# Shaping a minibinder against ribosomal protein eL30

The starting design is a helical minibinder of 85 residues, set against large ribosomal subunit protein eL30 from Boreoeutheria. Every structure and every change in binding described here comes from computation, and none has been measured.

Target sequence: MKSRKYMLGYKQTLKMIRQGKAKLVILANNCPALRKSEIEYYAMLAKTGVHHYSGNNIELGTACGKYYRVCTLAIIDP

Starting binder: GGPGSLSLAGLSEEYRRAKRNPRAYIRKSERYIRELARSRRNRRAVRRMRRDLRKIRRERGRPKKAAAYIILVILHYFAAKRRNQ

Here is the predicted structure of the unmutated complex.
Amino acid sequence: MKSRKYMLGYKQTLKMIRQGKAKLVILANNCPALRKSEIEYYAMLAKTGVHHYSGNNIELGTACGKYYRVCTLAIIDP
Amino acid sequence: GGPGSLSLAGLSEEYRRAKRNPRAYIRKSERYIRELARSRRNRRAVRRMRRDLRKIRRERGRPKKAAAYIILVILHYFAAKRRNQ
Repeated sequence: MKSRKYMLGYKQTLKMIRQGKAKLVILANNCPALRKSEIEYYAMLAKTGVHHYSGNNIELGTACGKYYRVCTLAIIDP
Repeated sequence: GGPGSLSLAGLSEEYRRAKRNPRAYIRKSERYIRELARSRRNRRAVRRMRRDLRKIRRERGRPKKAAAYIILVILHYFAAKRRNQ
């Protein structure tokens, strides 16, 4: 019944990358450099695409239908 | 949905399709932007989608990058639709 389309947040995104479930990760333009580097490293190992979005974490949160900031978003392939 | 409809349920599939044929998604994006632009309540979403559409057009030679911006257009569209309910 429950179908996951994407996951929000740094911790959940790393989990999805490590499990091989993430096809694309989107990072807000103000994602901290250390966090960005970790995502890129694990994404490279898992062959997950990484996209540096031109919008900031407020805009990315809005795109996800949230009224809070979202720095990281993972598109999931079940 | 009918032909050309966008879907949140299949975002990974939309990403794959967008990589193969970004031009089709440019036309879909234009249609959805025009739909939302009928109401001033959507002006922020429309502004963001138009900005992302410009990037899609610039990145036609880079399918992965164009497809990622297409995903953002889809997300902005459905976020605006949910807000209007």

The binder's helix 4 supplies most of the packing, laying A68, Y69, I71, L72, L75, H76 and A79 across a surface that includes target L24, I26, H51, Y53 and A63. Helix 1 rests Y15 on target L24 and reaches target D77 through S12 and R16. From helix 3, R51 and D52 both hydrogen-bond to target Y53.

Each design is made from the best one so far, the baseline, and compared with it.

## Helix 3 and the far end of helix 4

The first design makes D52E in helix 3, where the aspartate both packs against and hydrogen-bonds to target Y53. Predicted affinity is severely compromised. The glutamate only grazes that tyrosine, and binder Y69 loses its hold on it too. Since the charge is unchanged, the extra methylene probably carries the carboxylate out of position.

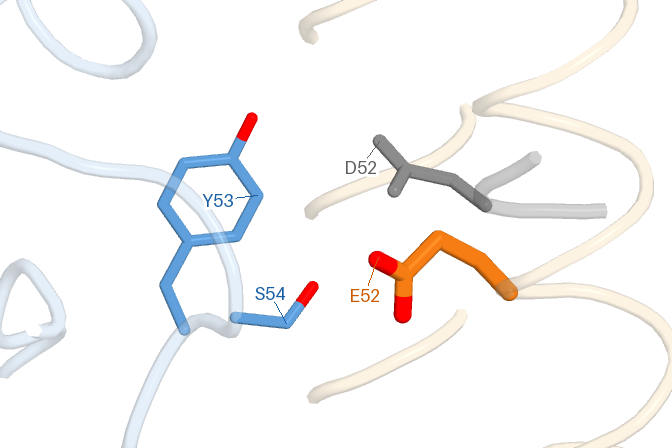
D52E beside target Y53 and S54, with the old side chain in gray, the new one in orange and target residues in blue. In every panel, a dashed line is a polar contact in that particular model; a bond that most other predictions lack is treated as absent in the text.

R48K+L75F changes a helix 3 arginine that brushes target E59 and T62, and a helix 4 leucine resting on target Y6 and A63. In the model, binding moves sharply downward, and no reliable pose emerges. The phenyl ring may be too bulky, though either substitution could contribute.

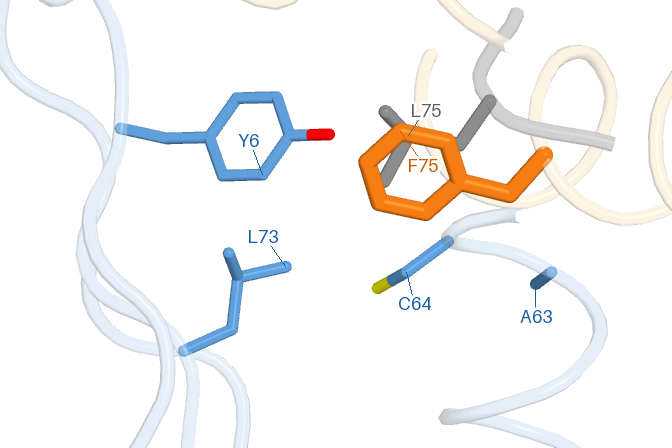
L75F with target Y6, A63, C64 and L73.

R82Y replaces an arginine near the end of helix 4 that lightly touches target Y6, C64 and G65. Against the baseline, it is predicted to lose heavily on binding. The binder cannot be placed with confidence, and the arginine's faint contacts do not explain so large a drop.

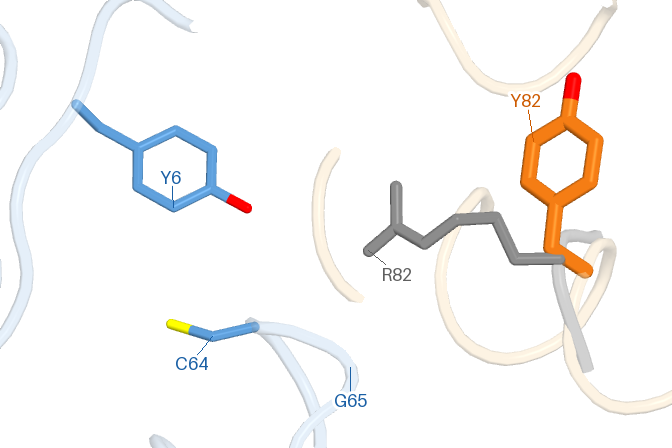
R82Y near target Y6, C64 and G65.

## Around target H51, Y53 and A63

Y69N swaps a helix 4 ring, which lies against target H51 and Y53, for a small amide. The calculation places it above the baseline, and Y69N is carried forward. The asparagine hydrogen-bonds to target H51, while binder K55 gains a contact with target S54. A short polar partner may suit the histidine better than a large ring does.

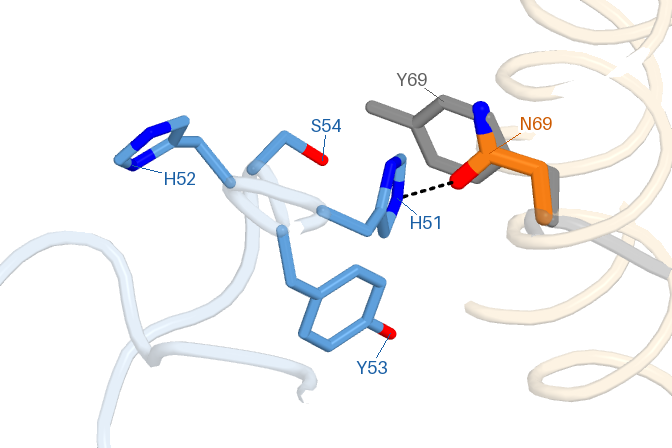
Y69N alongside target H51, H52, Y53 and S54.

H76F+R83L alters two helix 4 residues: the histidine hydrogen-bonds to target Y53 and leans on target A63, and the arginine just reaches target T62. The predicted outcome is a large loss of affinity, with no dependable pose. Phenylalanine cannot make the histidine's hydrogen bond, but the effects of the two substitutions cannot be separated.

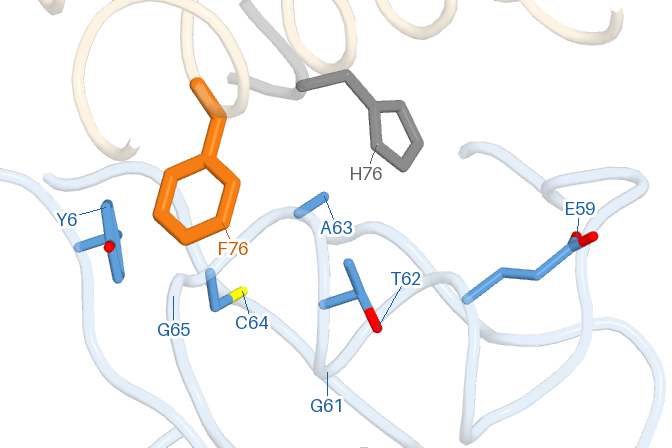
H76F laid onto the earlier design's pose, near target E59, T62 and A63.

L75Y+R82E replaces the leucine against target Y6 and A63 and reverses the charge of the arginine skimming target C64 and G65. Computed affinity is badly compromised, and the placement becomes uncertain. A large ring with a hydroxyl may fit the leucine's nonpolar site poorly, although the charge reversal could matter too.

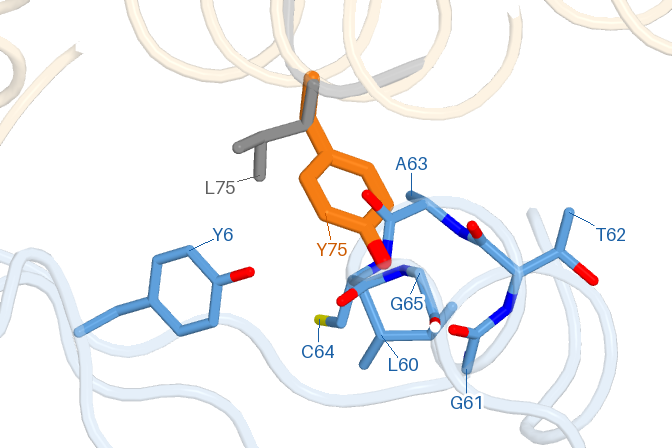
L75Y laid onto the earlier design's pose, with target Y6, L60, A63 and C64.

Next comes R48K alone. In the current baseline, this arginine lies against target E59 and forms a salt bridge with it. Modelled binding moves downward. Lysine hardly reaches the glutamate, and binder D52 and K55 lose their contacts with target Y53 and S54, respectively. Positive charge alone seems insufficient, perhaps because arginine reaches farther and can share several hydrogen bonds with a carboxylate.

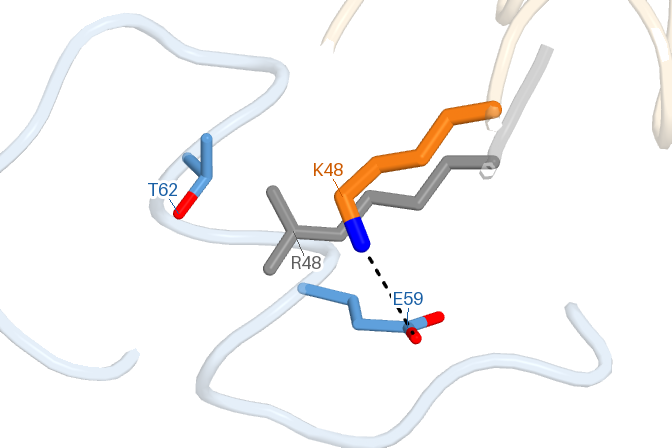
R48K with target E59 and T62.

L72F puts an aromatic ring in the middle of helix 4, where leucine sits against target I26 and Y53. It is expected to lose to the baseline on binding by a wide margin. There is no trustworthy pose to inspect, but a rigid ring may simply need more room than this site offers.

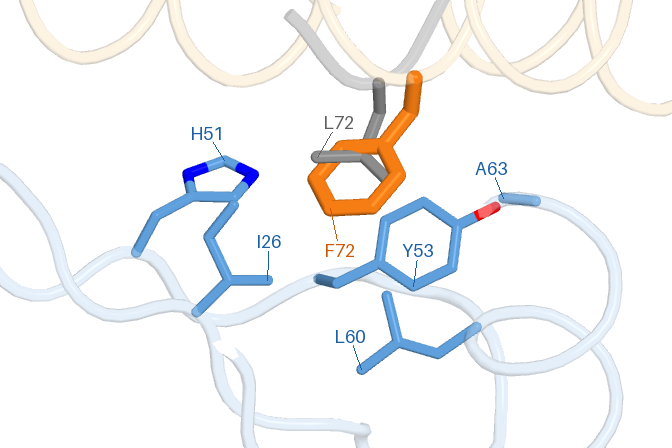
L72F among target I26, H51, Y53, L60 and A63.

## Helix 4 and its flanking contacts

S12N+L75E changes the helix 1 serine that hydrogen-bonds to target D77, along with the leucine on target Y6 and A63. The prediction puts it far below the baseline and leaves its position unresolved. Burying a carboxylate on a nonpolar surface is a plausible cost, though the serine substitution may share the blame.

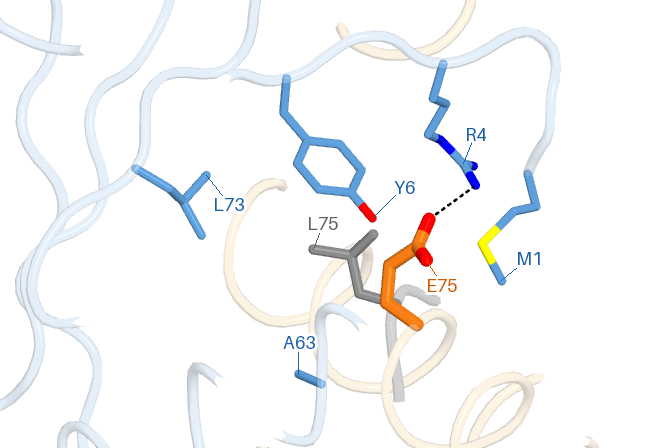
L75E with target M1, R4, Y6, A63 and L73.

R82Y returns on the Y69N background, where the arginine grazes target C64 and G65. The predicted result is a loss of affinity. Tyrosine finds no lasting contact with the target. Both backgrounds thus favor arginine, possibly because a long, flexible side chain adapts better to this edge of the interface.

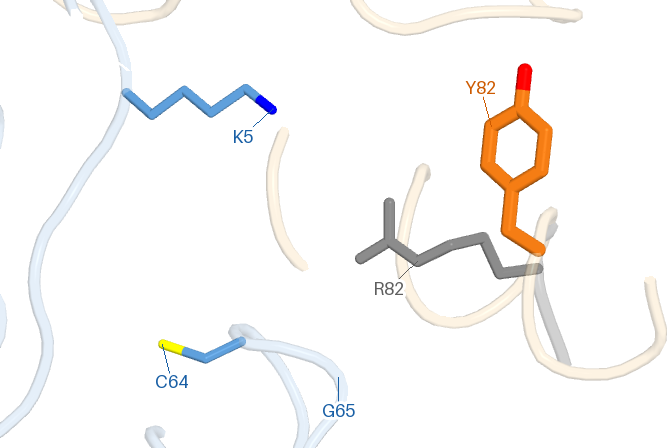
R82Y near target K5, C64 and G65.

D52G+I71V removes the side chain bonded to target Y53 and shortens a helix 4 isoleucine that brushes target I26 and I75. Predicted affinity is compromised. Glycine makes no stable contact, and valine only skims target I75. Binder R51 also loses its hydrogen bond to target Y53, and binder K55 leaves target S54. These losses suggest a loosened helix 3, although the valine's share is unknown.

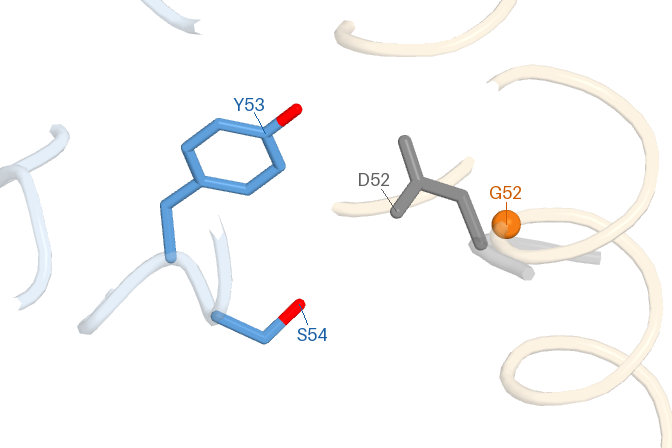
D52G beside target Y53 and S54.

L11N+L75K replaces two leucines, one in helix 1 touching target K5, Y6 and I75, the other on target Y6 and A63. According to the model, binding falls steeply, and no convincing pose remains. Both substitutions put polar groups where hydrocarbon had packed, so either could be responsible.

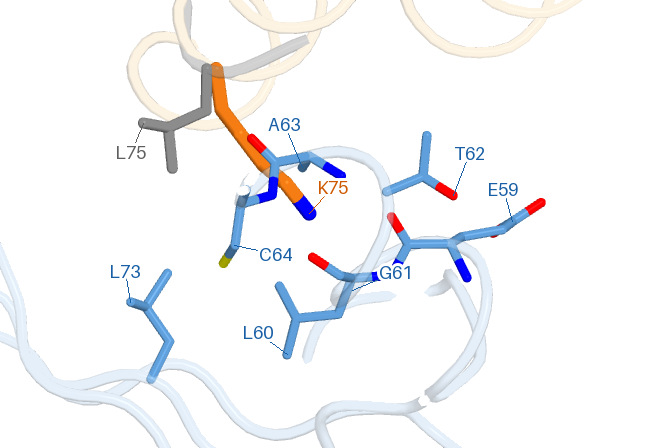
L75K laid onto the earlier design's pose, with target L60, A63, C64 and L73.

L8E+D52T changes a helix 1 leucine lying on target K5 and the aspartate bonded to target Y53. Against the baseline, the pair is predicted to lose on binding. Glutamate still rests on target K5, with no salt bridge, and threonine has no steady partner. Binder R51, K55 and A79 lose their links to target Y53, S54 and A63, respectively. The resemblance to the glycine design suggests that D52 helps to position its neighbors.

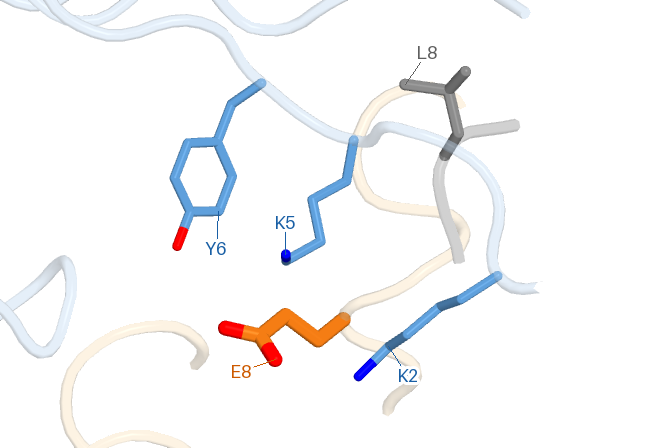
L8E near target K2, K5 and Y6, with the old binder laid onto the new pose.

L72I moves the branch point of the side chain facing target I26 and Y53. The computation places it about level with the baseline, so leucine stays. Isoleucine keeps both contacts, probably because its size and hydrophobicity are so similar. Binder K19 comes close to the like-charged target K23, with no evident net cost.

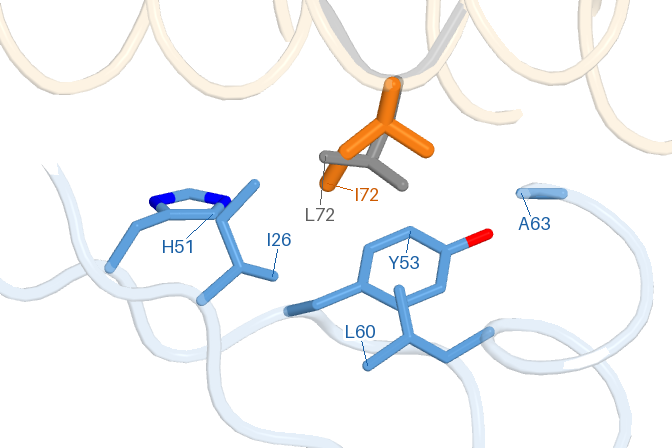
L72I among target I26, H51, Y53, L60 and A63.

Y15V puts a small branched residue in helix 1, where tyrosine covers target L24. The prediction is a large loss of affinity. Valine keeps no regular contact and the binder shifts, losing the hydrogen bonds from its S12 to target D77 and from its R51 and D52 to target Y53. The tyrosine may act as a prop that keeps distant contacts aligned.

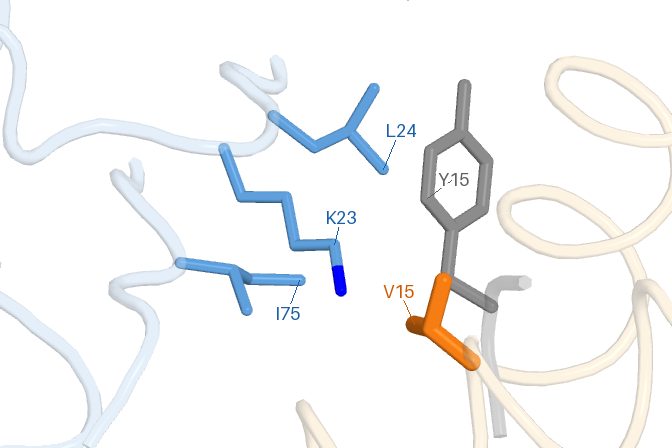
Y15V with target K23, L24 and I75.

## Along helix 4 and out to the N-terminal loop

L72E+H76F changes neighboring turns of helix 4. The leucine contacts target I26 and Y53, while the histidine hydrogen-bonds to target Y53 and touches target A63. Predicted affinity is improved, and both substitutions join Y69N in the baseline.

The binder settles into a different pose. Its E72 hydrogen-bonds to target H51 and to the side chain and backbone of target S54, while lying against target H51 and Y53. Its F76 spreads over target Y53, S54 and G55. Binder L8 gains target Y6 and C64, and binder L75 gains target I26. In exchange, binder L11 leaves target I75, and binder S12 and R51 lose their hydrogen bonds to target D77 and Y53, respectively.

The new polar partners probably offset the cost of bringing a charge into the interface. H76F fares poorly alongside R83L, so its effect may depend on context, but neither substitution is tested alone and the credit belongs to the pair.

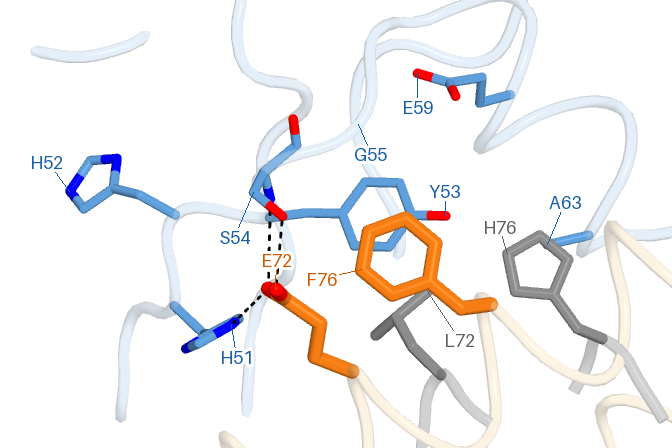
L72E+H76F with target H51, Y53, S54, G55 and A63.

A79L enlarges a helix 4 alanine that sits against target A63. Modelled binding moves far downward, with no credible pose. Two facing alanines let helices approach closely, and leucine probably forces them apart.

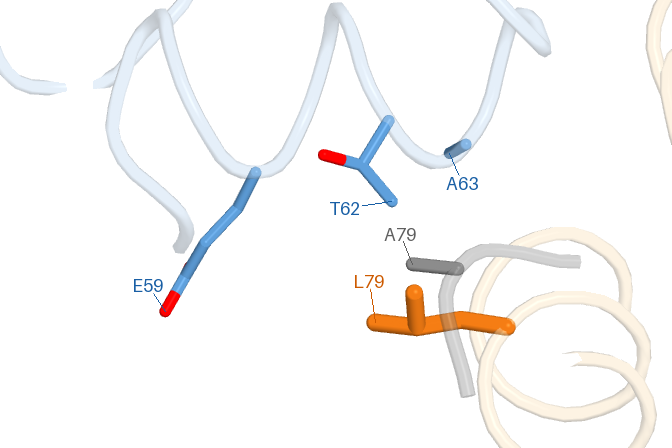
A79L facing target E59, T62 and A63.

P3L lies in the binder's N-terminal loop, where proline has no persistent contact with the target. It is expected to roughly tie with the baseline on binding and is not kept. Leucine finds no partner either, which likely explains the tie, although binder R82 picks up a contact with target A63.

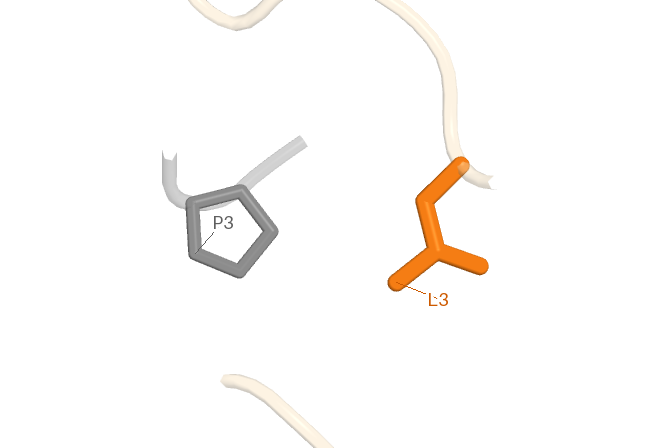
P3L with the old binder laid onto the new pose and no target residue close enough to draw.

F78N exchanges a helix 4 ring touching target A63 for an amide. The prediction sets it about level with the baseline, so phenylalanine remains. Asparagine touches the same alanine, suggesting that this contact does not need an aromatic side chain.

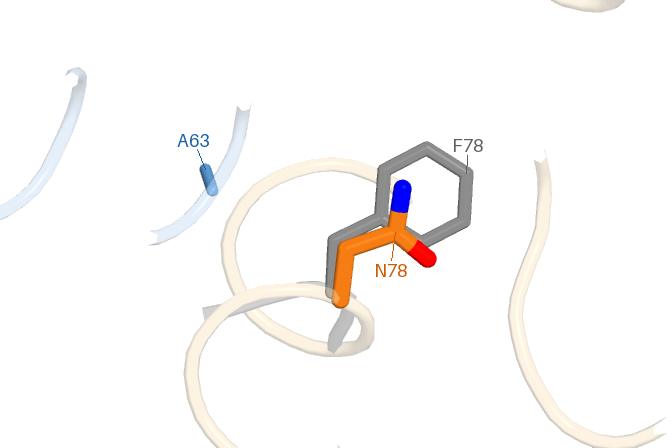
F78N beside target A63.

## The interface as a whole

The best design is Y69N+L72E+H76F. It is predicted to bind far better than the starting design, and its interface is modelled with confidence.

Final binder: GGPGSLSLAGLSEEYRRAKRNPRAYIRKSERYIRELARSRRNRRAVRRMRRDLRKIRRERGRPKKAAANIIEVILFYFAAKRRNQ

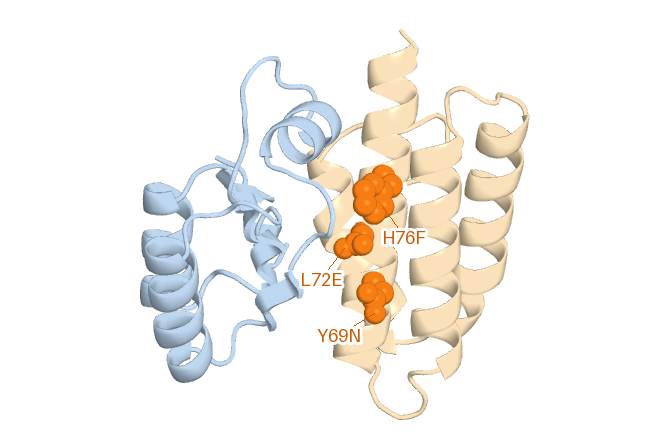
The whole final complex, with the target in pale blue, the binder in pale orange and side chains that differ from the start as orange spheres.

The predictions favor a helix 4 that serves both a nonpolar patch and a polar one. Binder A68 and I71 cover target L24, and binder L75 nestles among target I26, Y53, L60, A63 and L73. Every design with an aromatic or charged residue in place of that leucine fares far worse, though each also carries a second substitution. Toward target H51 through G55, the favored combination is binder E72 for hydrogen bonds and F76 for packing. Asparagine is preferred to tyrosine at binder position 69, although it is not among the final pose's main contacts.

Around this core, the predictions favor a large ring at binder position 15 against target K23 and L24, arginine at binder position 48 for target E59, a small residue at binder position 79 opposite target A63, and arginine at binder position 82, which ends up hydrogen-bonded to that alanine's backbone. Binder D52 is favored in the earlier pose, but it is not a main contact after the shift and is not retested there.

Binder positions 3 and 78 tolerate the substitutions tried. The changes to avoid, as far as these predictions go, are phenylalanine at binder position 72, added bulk at 79, a small side chain at 15, lysine at 48 and tyrosine at 82.